The surface this nanobody covers on UDP-glucuronate decarboxylase is made of helices and their neighbouring loops, with aromatic and aliphatic side chains set among charged and polar ones.

Target sequence: MFHLASPASPIDYLDLPIQTLKVGALGTYNMLGLAKEHGARFLLASTSEVYGDPLVNPQPETYWGNVNPIGPRGVYDEAKRYAEAITMAYHRYHGMDTRIARIFNTYGPRMRAGDGRVVPNFINQALKGEGLTVYGDGLQTRSFCYVSDLVGGLFRLMMSDFSDPVNIGNQEEMTVLEFAEIVVEITGSDSRITFEDLPVDDPKVRRPDISRAKDVLGWEPVVGLDEGLGFTIKYFEGIL

Starting nanobody: EVQLVESGGGLVQAGGSLRLSCVASGIDISDLRRAWYRQPPGNERDWVATIEGDYTLEADSVKGRFTVSRDNAKNTLYLQMNSLEPEDTATYYCWDHLFRIWGQGTLVTVSS

In silico complex, binder last:
Amino acid sequence: MFHLASPASPIDYLDLPIQTLKVGALGTYNMLGLAKEHGARFLLASTSEVYGDPLVNPQPETYWGNVNPIGPRGVYDEAKRYAEAITMAYHRYHGMDTRIARIFNTYGPRMRAGDGRVVPNFINQALKGEGLTVYGDGLQTRSFCYVSDLVGGLFRLMMSDFSDPVNIGNQEEMTVLEFAEIVVEITGSDSRITFEDLPVDDPKVRRPDISRAKDVLGWEPVVGLDEGLGFTIKYFEGIL
Amino acid sequence: EVQLVESGGGLVQAGGSLRLSCVASGIDISDLRRAWYRQPPGNERDWVATIEGDYTLEADSVKGRFTVSRDNAKNTLYLQMNSLEPEDTATYYCWDHLFRIWGQGTLVTVSS
């Protein structure tokens, strides 16, 4: 049984803070009860947001995180941290068969067009012939894991007997500017890269240490950005 | 235990066609990612084509000539190769992304 019941977009959790806390906490509690009732294996789709604003880069699963519990981001971060805590409690005290995946930045087909994240935004802008909006100087970095690699990681974790959290993501980084240039190249767009001032709440950058996934699951991402973007662009061409 | 078995290779003249098959066993096929790779003699393995869900992507060197498809009822992946050139001579391998496994390969030889 997979549990994905929390909003992932910054737009969503900034607009719906009380609902984000309720869905994260109550949703996880209810799904654990259902899985226990049926004797089902439970996988929590956790997130790199459990690390908060990390003081360590890359983040190993042994890092406890740096989270402001009363800040505006706290509704999402604490909901996911609570979800991990209660999942581990059910494992330890009820003997439930549980798994925890800490999912880092993922991209691929079936992302929504108004997602607010870099990948769908740049693809939409390029396909429409609009300027790709890069905030700041574009030298900030991101890492991207293609969705089929994510599915492979979740599958291997689900089939394992490993109950502690496992990072699932891509260690390779690139700048936002480099990523924009790749999107323009692959789409064949005439779009220009445009620059705007950084937003007040600049997103935190998180990068996984995937040593545990390699050692325990024999897993690492293998889909290159060119190929992953090829499939993602085909999806958006079909819906725009 | 998941296994992939390729077939359909052989000797063909330039301009000819072949269809390769890759039969999977050990699990039901789905919208999962499958691919064809090839290894020319004395060279590294090169990507040829990938199918994922309803979408396909082909390497530039084979675009317009090769088509990847699948038949979920037969648990089989296909590579239709048209307008074959001597440069297409290679051992062709099936790849399953979920299990990270290869088939044993099938040799395609294109004579001039």

Every structure and binding outcome here is a computer prediction, not a measurement. Residues are numbered sequentially along each chain, not by an antibody scheme. Mutations are always in the binder, and any residue numbered above 112 is the target's. Each candidate is built on the best design so far and compared with it.

Is L57Q a help, a hindrance, or neither for binding? In the binder's CDR2, L57 lies against the target's E227, G230 and F231.

Prediction: A major hindrance, so the starting design stays. The candidate has no reliable binding pose, which leaves no new contacts to inspect. A polar amide probably makes a poor cover for a glycine and a phenylalanine ring, where leucine offers only hydrocarbon.

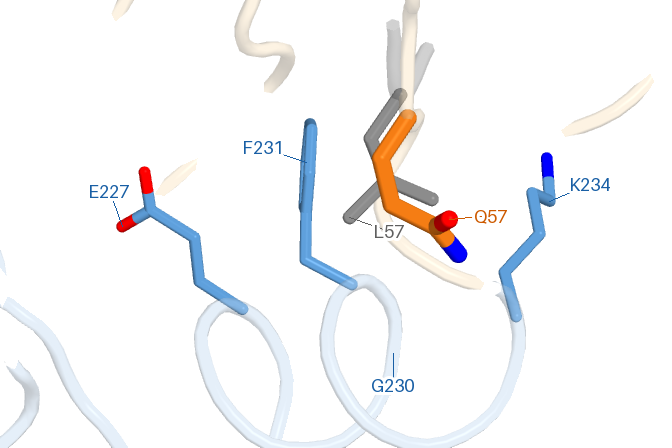
L57Q, with the old side chain in gray, the new one in orange, and target residues E227, G230, F231 and K234 in blue. Here and below, any dashes link polar atoms that lie close in one sampled model; the text counts only contacts that most of the models share.

Would T50S bind better or worse than the best design so far? T50, also in CDR2, hydrogen-bonds to the target's E227 and touches F231.

Prediction: About the same, and threonine stays. Serine keeps both interactions, although binder R33 loses touch with V223. The hydroxyl is common to both residues, and threonine's extra methyl group appears to add little.

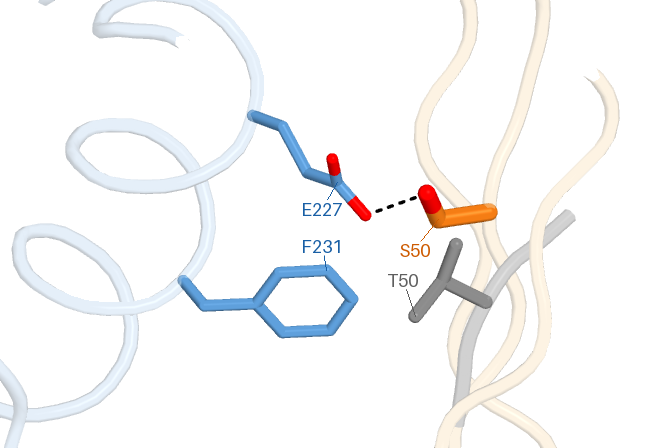
T50S beside target residues E227 and F231.

What verdict would you give E52M? This CDR2 glutamate hydrogen-bonds to the target's Y146 and S148 and rests against Y146 and F231.

Prediction: Very unfavourable; computed binding falls sharply and the mutation is dropped. No dependable pose emerges. Methionine has a similar reach to glutamate but is a weak hydrogen-bond acceptor, so the likely cost is the loss of those polar links.

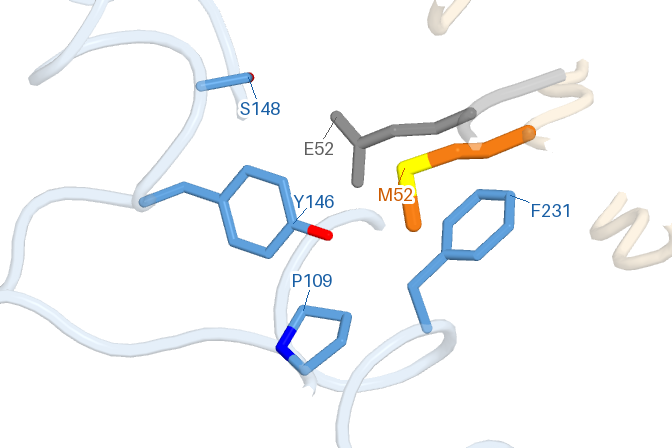
E52M with target residues P109, Y146, S148 and F231.

Is a candidate carrying H97R and R100N, both in CDR3, likely to gain or lose affinity? H97 touches the target's S148 and hydrogen-bonds to its backbone and to D149. R100 forms a salt bridge with D149, bonds to the E220 backbone and touches V222, while sitting near the like-charged R156.

Prediction: Likely to lose a great deal, and neither mutation is kept. The binder cannot be placed with confidence. Arginine may crowd position 97, and asparagine cannot form a salt bridge from position 100, but their effects cannot be separated here.

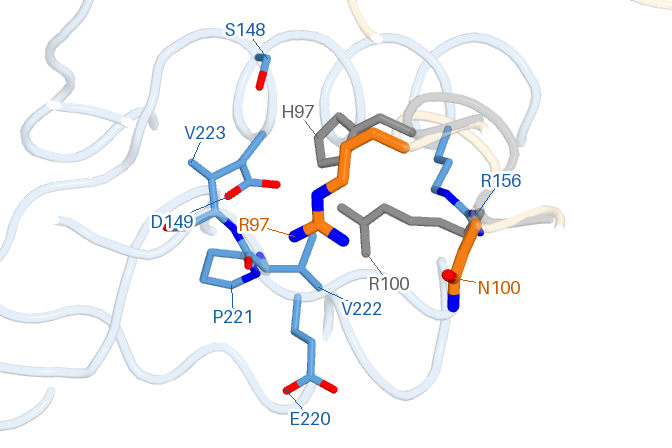
H97R and R100N laid onto the earlier design's pose, near target residues including S148, D149, R156 and E220.

How does E52M look when paired with L98F? E52 hydrogen-bonds to the target's Y146 and S148, while L98 in CDR3 leans on F155.

Prediction: Very poor; modelled binding deteriorates badly and the pair is discarded. Again the pose is uncertain. E52M already does this alone, so the lesson is only that a phenylalanine at 98 does not rescue it.

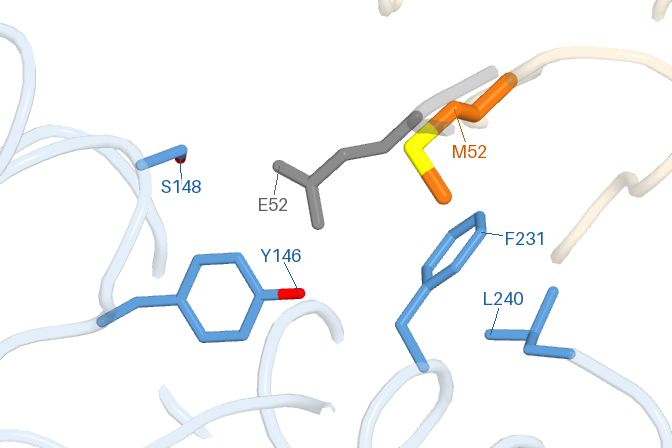
E52M with target residues Y146, S148, F231 and L240.

How does R33H change binding? R33, in CDR1, touches the target's V223 and E227 and forms a salt bridge with the latter.

Prediction: It leaves binding roughly as is, and the starting design remains the reference. Histidine sits against S148 and E227 and hydrogen-bonds to E227. That bond seems an adequate substitute for the salt bridge, suggesting that arginine's charge is dispensable here.

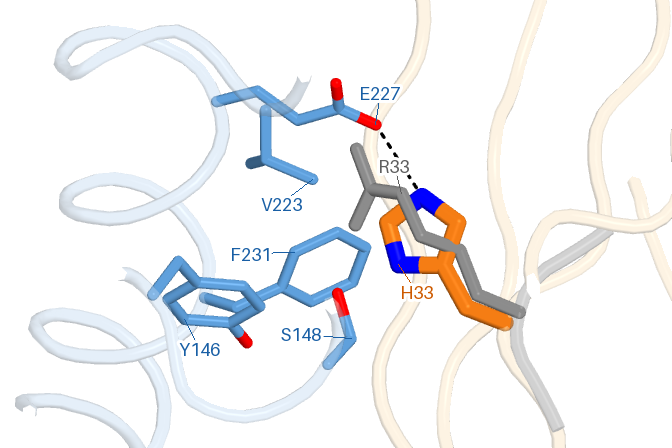
R33H among target residues Y146, S148, V223, E227 and F231.

Would you call E52I a help, a hindrance, or neither? It puts a branched hydrocarbon where glutamate bonds to the target's Y146 and S148 and touches F231.

Prediction: A serious hindrance, so glutamate stays. No trustworthy pose is found. With methionine and isoleucine faring alike, position 52 appears to need polar bonding despite its aromatic neighbours.

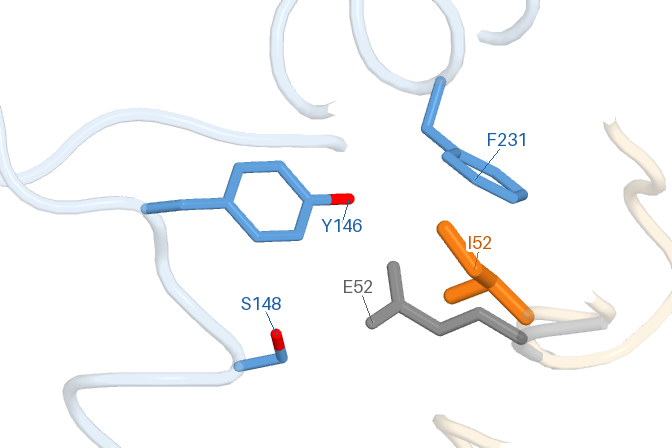
E52I laid onto the earlier design's pose, with target residues Y146, S148 and F231.

Would a candidate with R34L and Y55E bind better or worse? R34 in CDR1 has no consistent contact with the target, while Y55 in CDR2 lies against F231, K234 and Y235.

Prediction: Far better, and this becomes the best design so far. E55 still touches F231 and forms a salt bridge with K234, whereas L34 makes no lasting target contact. Elsewhere, binder R33 trades its packing against V223 and E227 for contact with Y146 and a hydrogen bond to S148. Framework residue W47 gains a bond to E227, and E52 stops packing against Y146. Pairing an acid with the target's lysine is an appealing explanation, but R34L could act indirectly by reshaping the binder, so neither mutation can claim the credit alone.

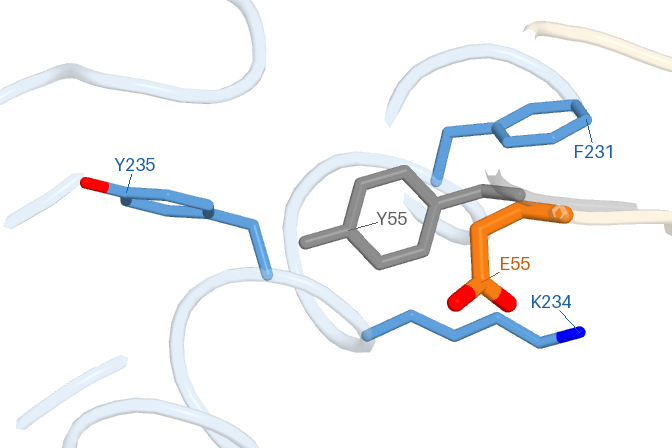
Y55E beside target residues F231, K234 and Y235.

What is your verdict on R33M together with R100Q? R33 now touches the target's Y146, hydrogen-bonds to S148 and pairs with the charge of E227. R100 bridges to D149, bonds to the E220 backbone and lies against G152, W219 and the like-charged R156.

Prediction: Unfavourable; expected binding goes down, and both arginines stay. M33 touches Y146, S148, V223, E227 and F231 without any polar bond, Q100 only grazes its surroundings, and binder L57 picks up K234. The added packing apparently fails to repay the lost salt bridges and hydrogen bonds, though either mutation could be responsible.

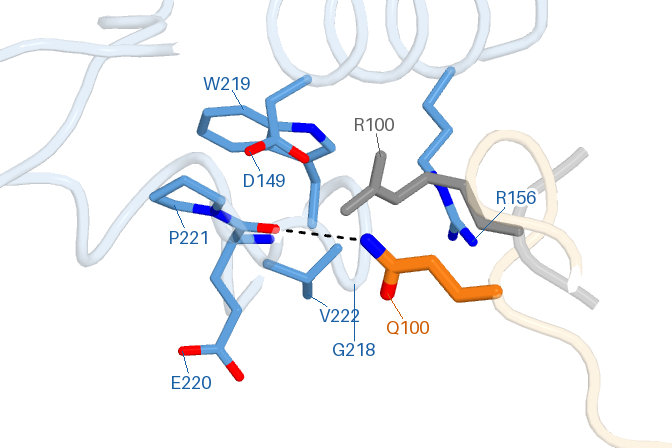
R100Q with target residues including D149, R156, W219, E220 and V222.

Is H97N likely to gain or lose affinity? In the best design so far, H97 only brushes the target around S148, D149, G152, V222, V223 and E227.

Prediction: Likely to gain, and H97N is carried forward. Asparagine settles against S148 and hydrogen-bonds to its backbone. Binder E52 also regains its packing against Y146, while R33 gives up that contact. The smaller amide probably reaches a bonding geometry that the histidine ring has lost in this design.

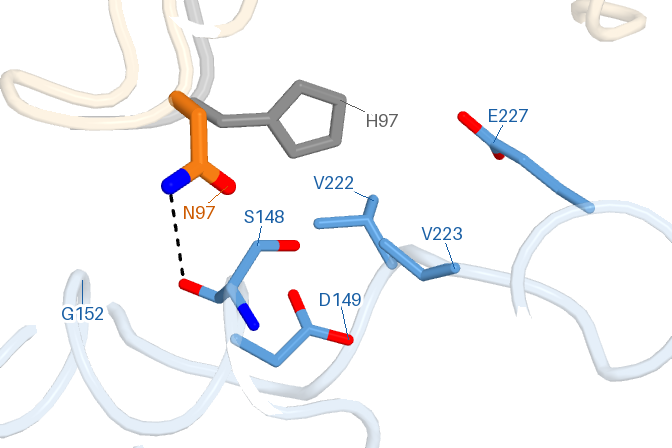
H97N among target residues S148, D149, G152, V222, V223 and E227.

How does L98V look for binding? The leucine rests on the target's F155.

Prediction: Poor; computed binding weakens, so leucine stays. Valine still touches F155, and binder N97 even adds a hydrogen bond to S148, so the contacts do not explain the loss. The shorter side chain may simply cover the ring less fully.

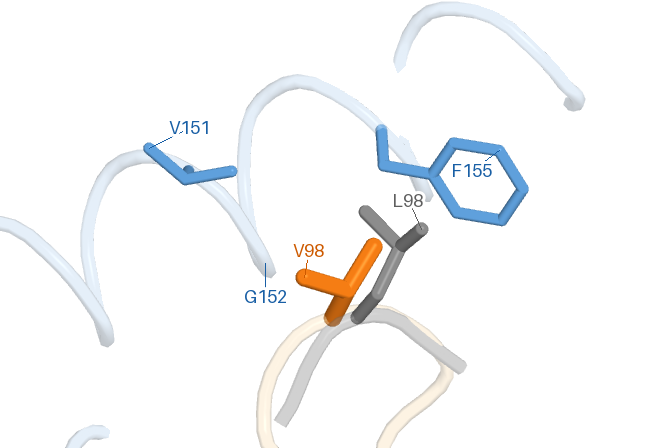
L98V beside target residues V151, G152 and F155.

Briefly, what does L57W do to binding? L57 still lies on the target helix at E227, G230 and F231.

Prediction: It erodes binding severely and is not kept. Tryptophan touches G230, F231 and K234. Binder Y37 gains contact with V222 and a bond to E227, but E52 loses its hydrogen bond to Y146 and its packing against Y146 and F231. A plausible reading is that the large ring shifts the binder and draws E52 away from its partners.

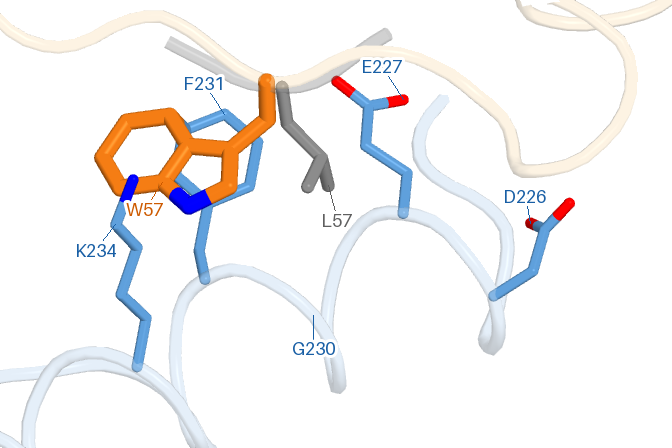
L57W with target residues D226, E227, G230, F231 and K234.

Are L57Y and N97T together a help, a hindrance, or neither? L57 covers the target's E227, G230 and F231, and N97 touches S148 and bonds to its backbone.

Prediction: A large hindrance, and both are set aside. Tyrosine hydrogen-bonds to the G230 backbone and touches G230, F231 and K234, while threonine meets S148 without the backbone bond. Among other shifts, binder Y37 again reaches V222 and E52 again lets go of Y146. The resemblance to L57W suggests trouble from the ring, although N97T may share the blame.

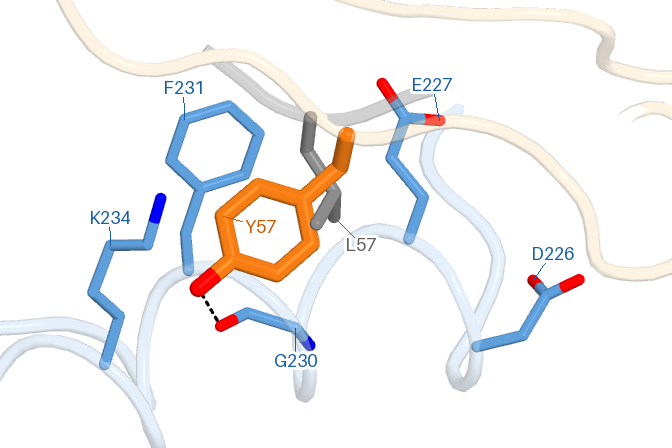
L57Y with target residues D226, E227, G230, F231 and K234.

Would L57H bind better or worse than the best design so far? Here a small, polar ring replaces the leucine that touches the target's E227, G230 and F231.

Prediction: Far worse, so leucine remains. Histidine touches G230 and F231 and bonds to the G230 backbone, and binder R33 and Y37 gain contacts. However, E52 parts from Y146, and binder T56 loses its backbone hydrogen bond to K234. A ring at 57 seems to disturb interactions worth more than those it creates.

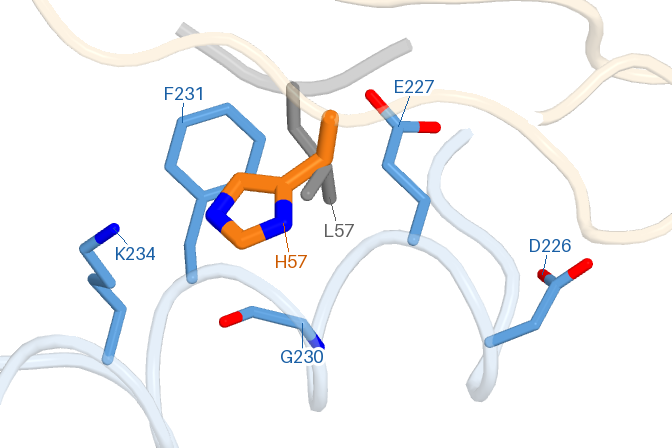
L57H with target residues D226, E227, G230, F231 and K234.

What verdict would you give R33H combined with L57V? R33 touches and hydrogen-bonds to the target's S148 and forms a salt bridge with E227, while L57 rests on E227, G230 and F231.

Prediction: Favourable; modelled binding goes up, and this is now the best design so far. Valine keeps G230 and F231. H33 fits against Y146, S148 and V223 and hydrogen-bonds to S148 and E227. Binder N97 exchanges its earlier S148 contacts for bonds to the S148 side chain and D149, T50 adds packing against E227, and the charge of R100 no longer sits close to that of R156. Smaller side chains may let the surfaces settle together more comfortably. R33H alone is neutral in the starting design, but L57V is not tested alone, so the gain could come from either mutation or from the pair.

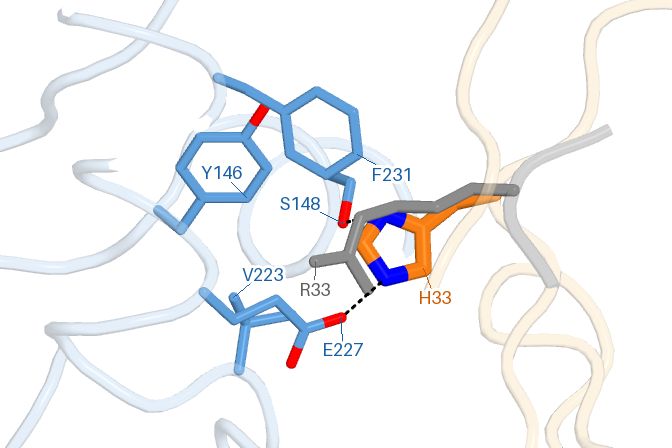
R33H with target residues Y146, S148, V223, E227 and F231.

In this new setting, is T50S likely to gain or lose affinity? T50 hydrogen-bonds to the target's E227 and touches both E227 and F231.

Prediction: Likely neither; affinity probably holds, and threonine stays. Serine preserves all of these interactions. Binder H33 and E55 add contact with E227 and K234 respectively, while R100 loses touch with R156. As before, the methyl group looks optional.

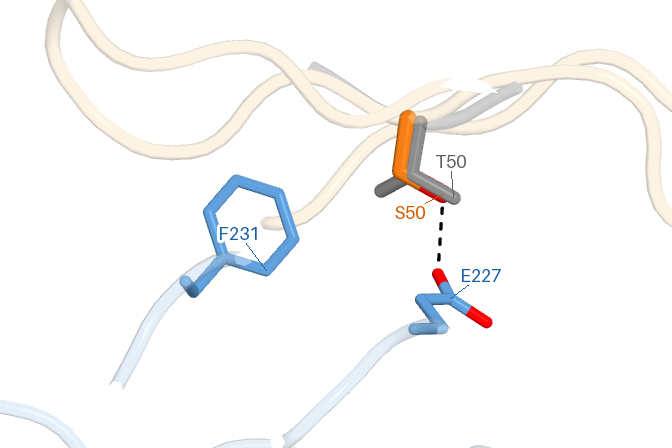
T50S next to target residues E227 and F231.

How do D31G and E55D look for binding? D31 in CDR1 has no persistent target contact, and E55 at this stage touches only F231.

Prediction: Unremarkable, with expected binding about unchanged, so neither is adopted. G31 also stays out of steady contact, and D55 touches F231 and K234. Unless the two effects cancel, position 31 matters little and position 55 accepts either acid.

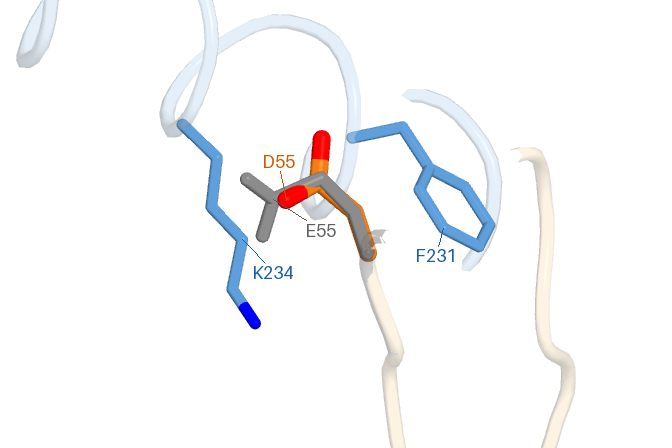
E55D beside target residues F231 and K234.

The best design overall is the candidate that introduces R33H with L57V. It also inherits R34L, Y55E and H97N, has a confidently modelled interface, and is predicted to bind far better than the starting nanobody.

Final sequence: EVQLVESGGGLVQAGGSLRLSCVASGIDISDLHLAWYRQPPGNERDWVATIEGDETVEADSVKGRFTVSRDNAKNTLYLQMNSLEPEDTATYYCWDNLFRIWGQGTLVTVSS

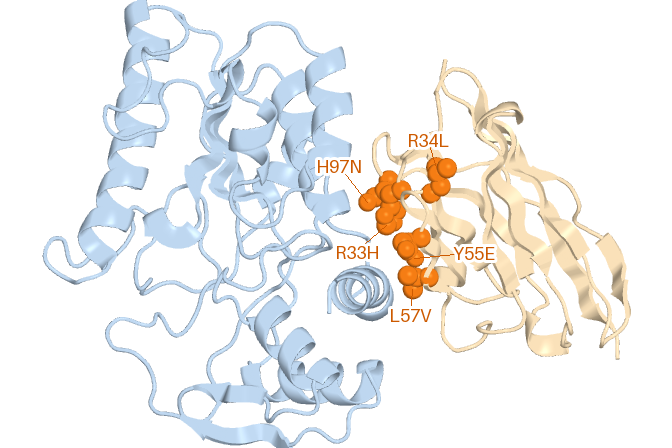
The whole final complex, with the target in pale blue, the binder in pale orange, and side chains that differ from the start as orange spheres.

The predictions favour a binder that covers the target's G230 and F231 with a modest aliphatic side chain at 57: leucine, or valine alongside H33. Around it they favour polar partners for the target's Y146, S148, D149 and E227. That means glutamate at 52, histidine or arginine at 33, threonine or serine at 50, and asparagine at 97, with framework W47 also bonding to E227. An acid suits position 55, near K234, although its predicted benefit is seen only together with R34L.

In CDR3, the favoured design keeps L98 and F99 against the target's F155, W95 against V222, and R100 paired with D149. The predictions argue against rings or glutamine at 57, hydrophobic replacements at 52, and shortening 98 to valine. Replacing R100, or putting arginine or threonine at 97, also fares badly, though only in paired mutations. Above all, they favour a fit that preserves the hydrogen bond from E52 to the target's Y146 over one that adds contacts at its expense.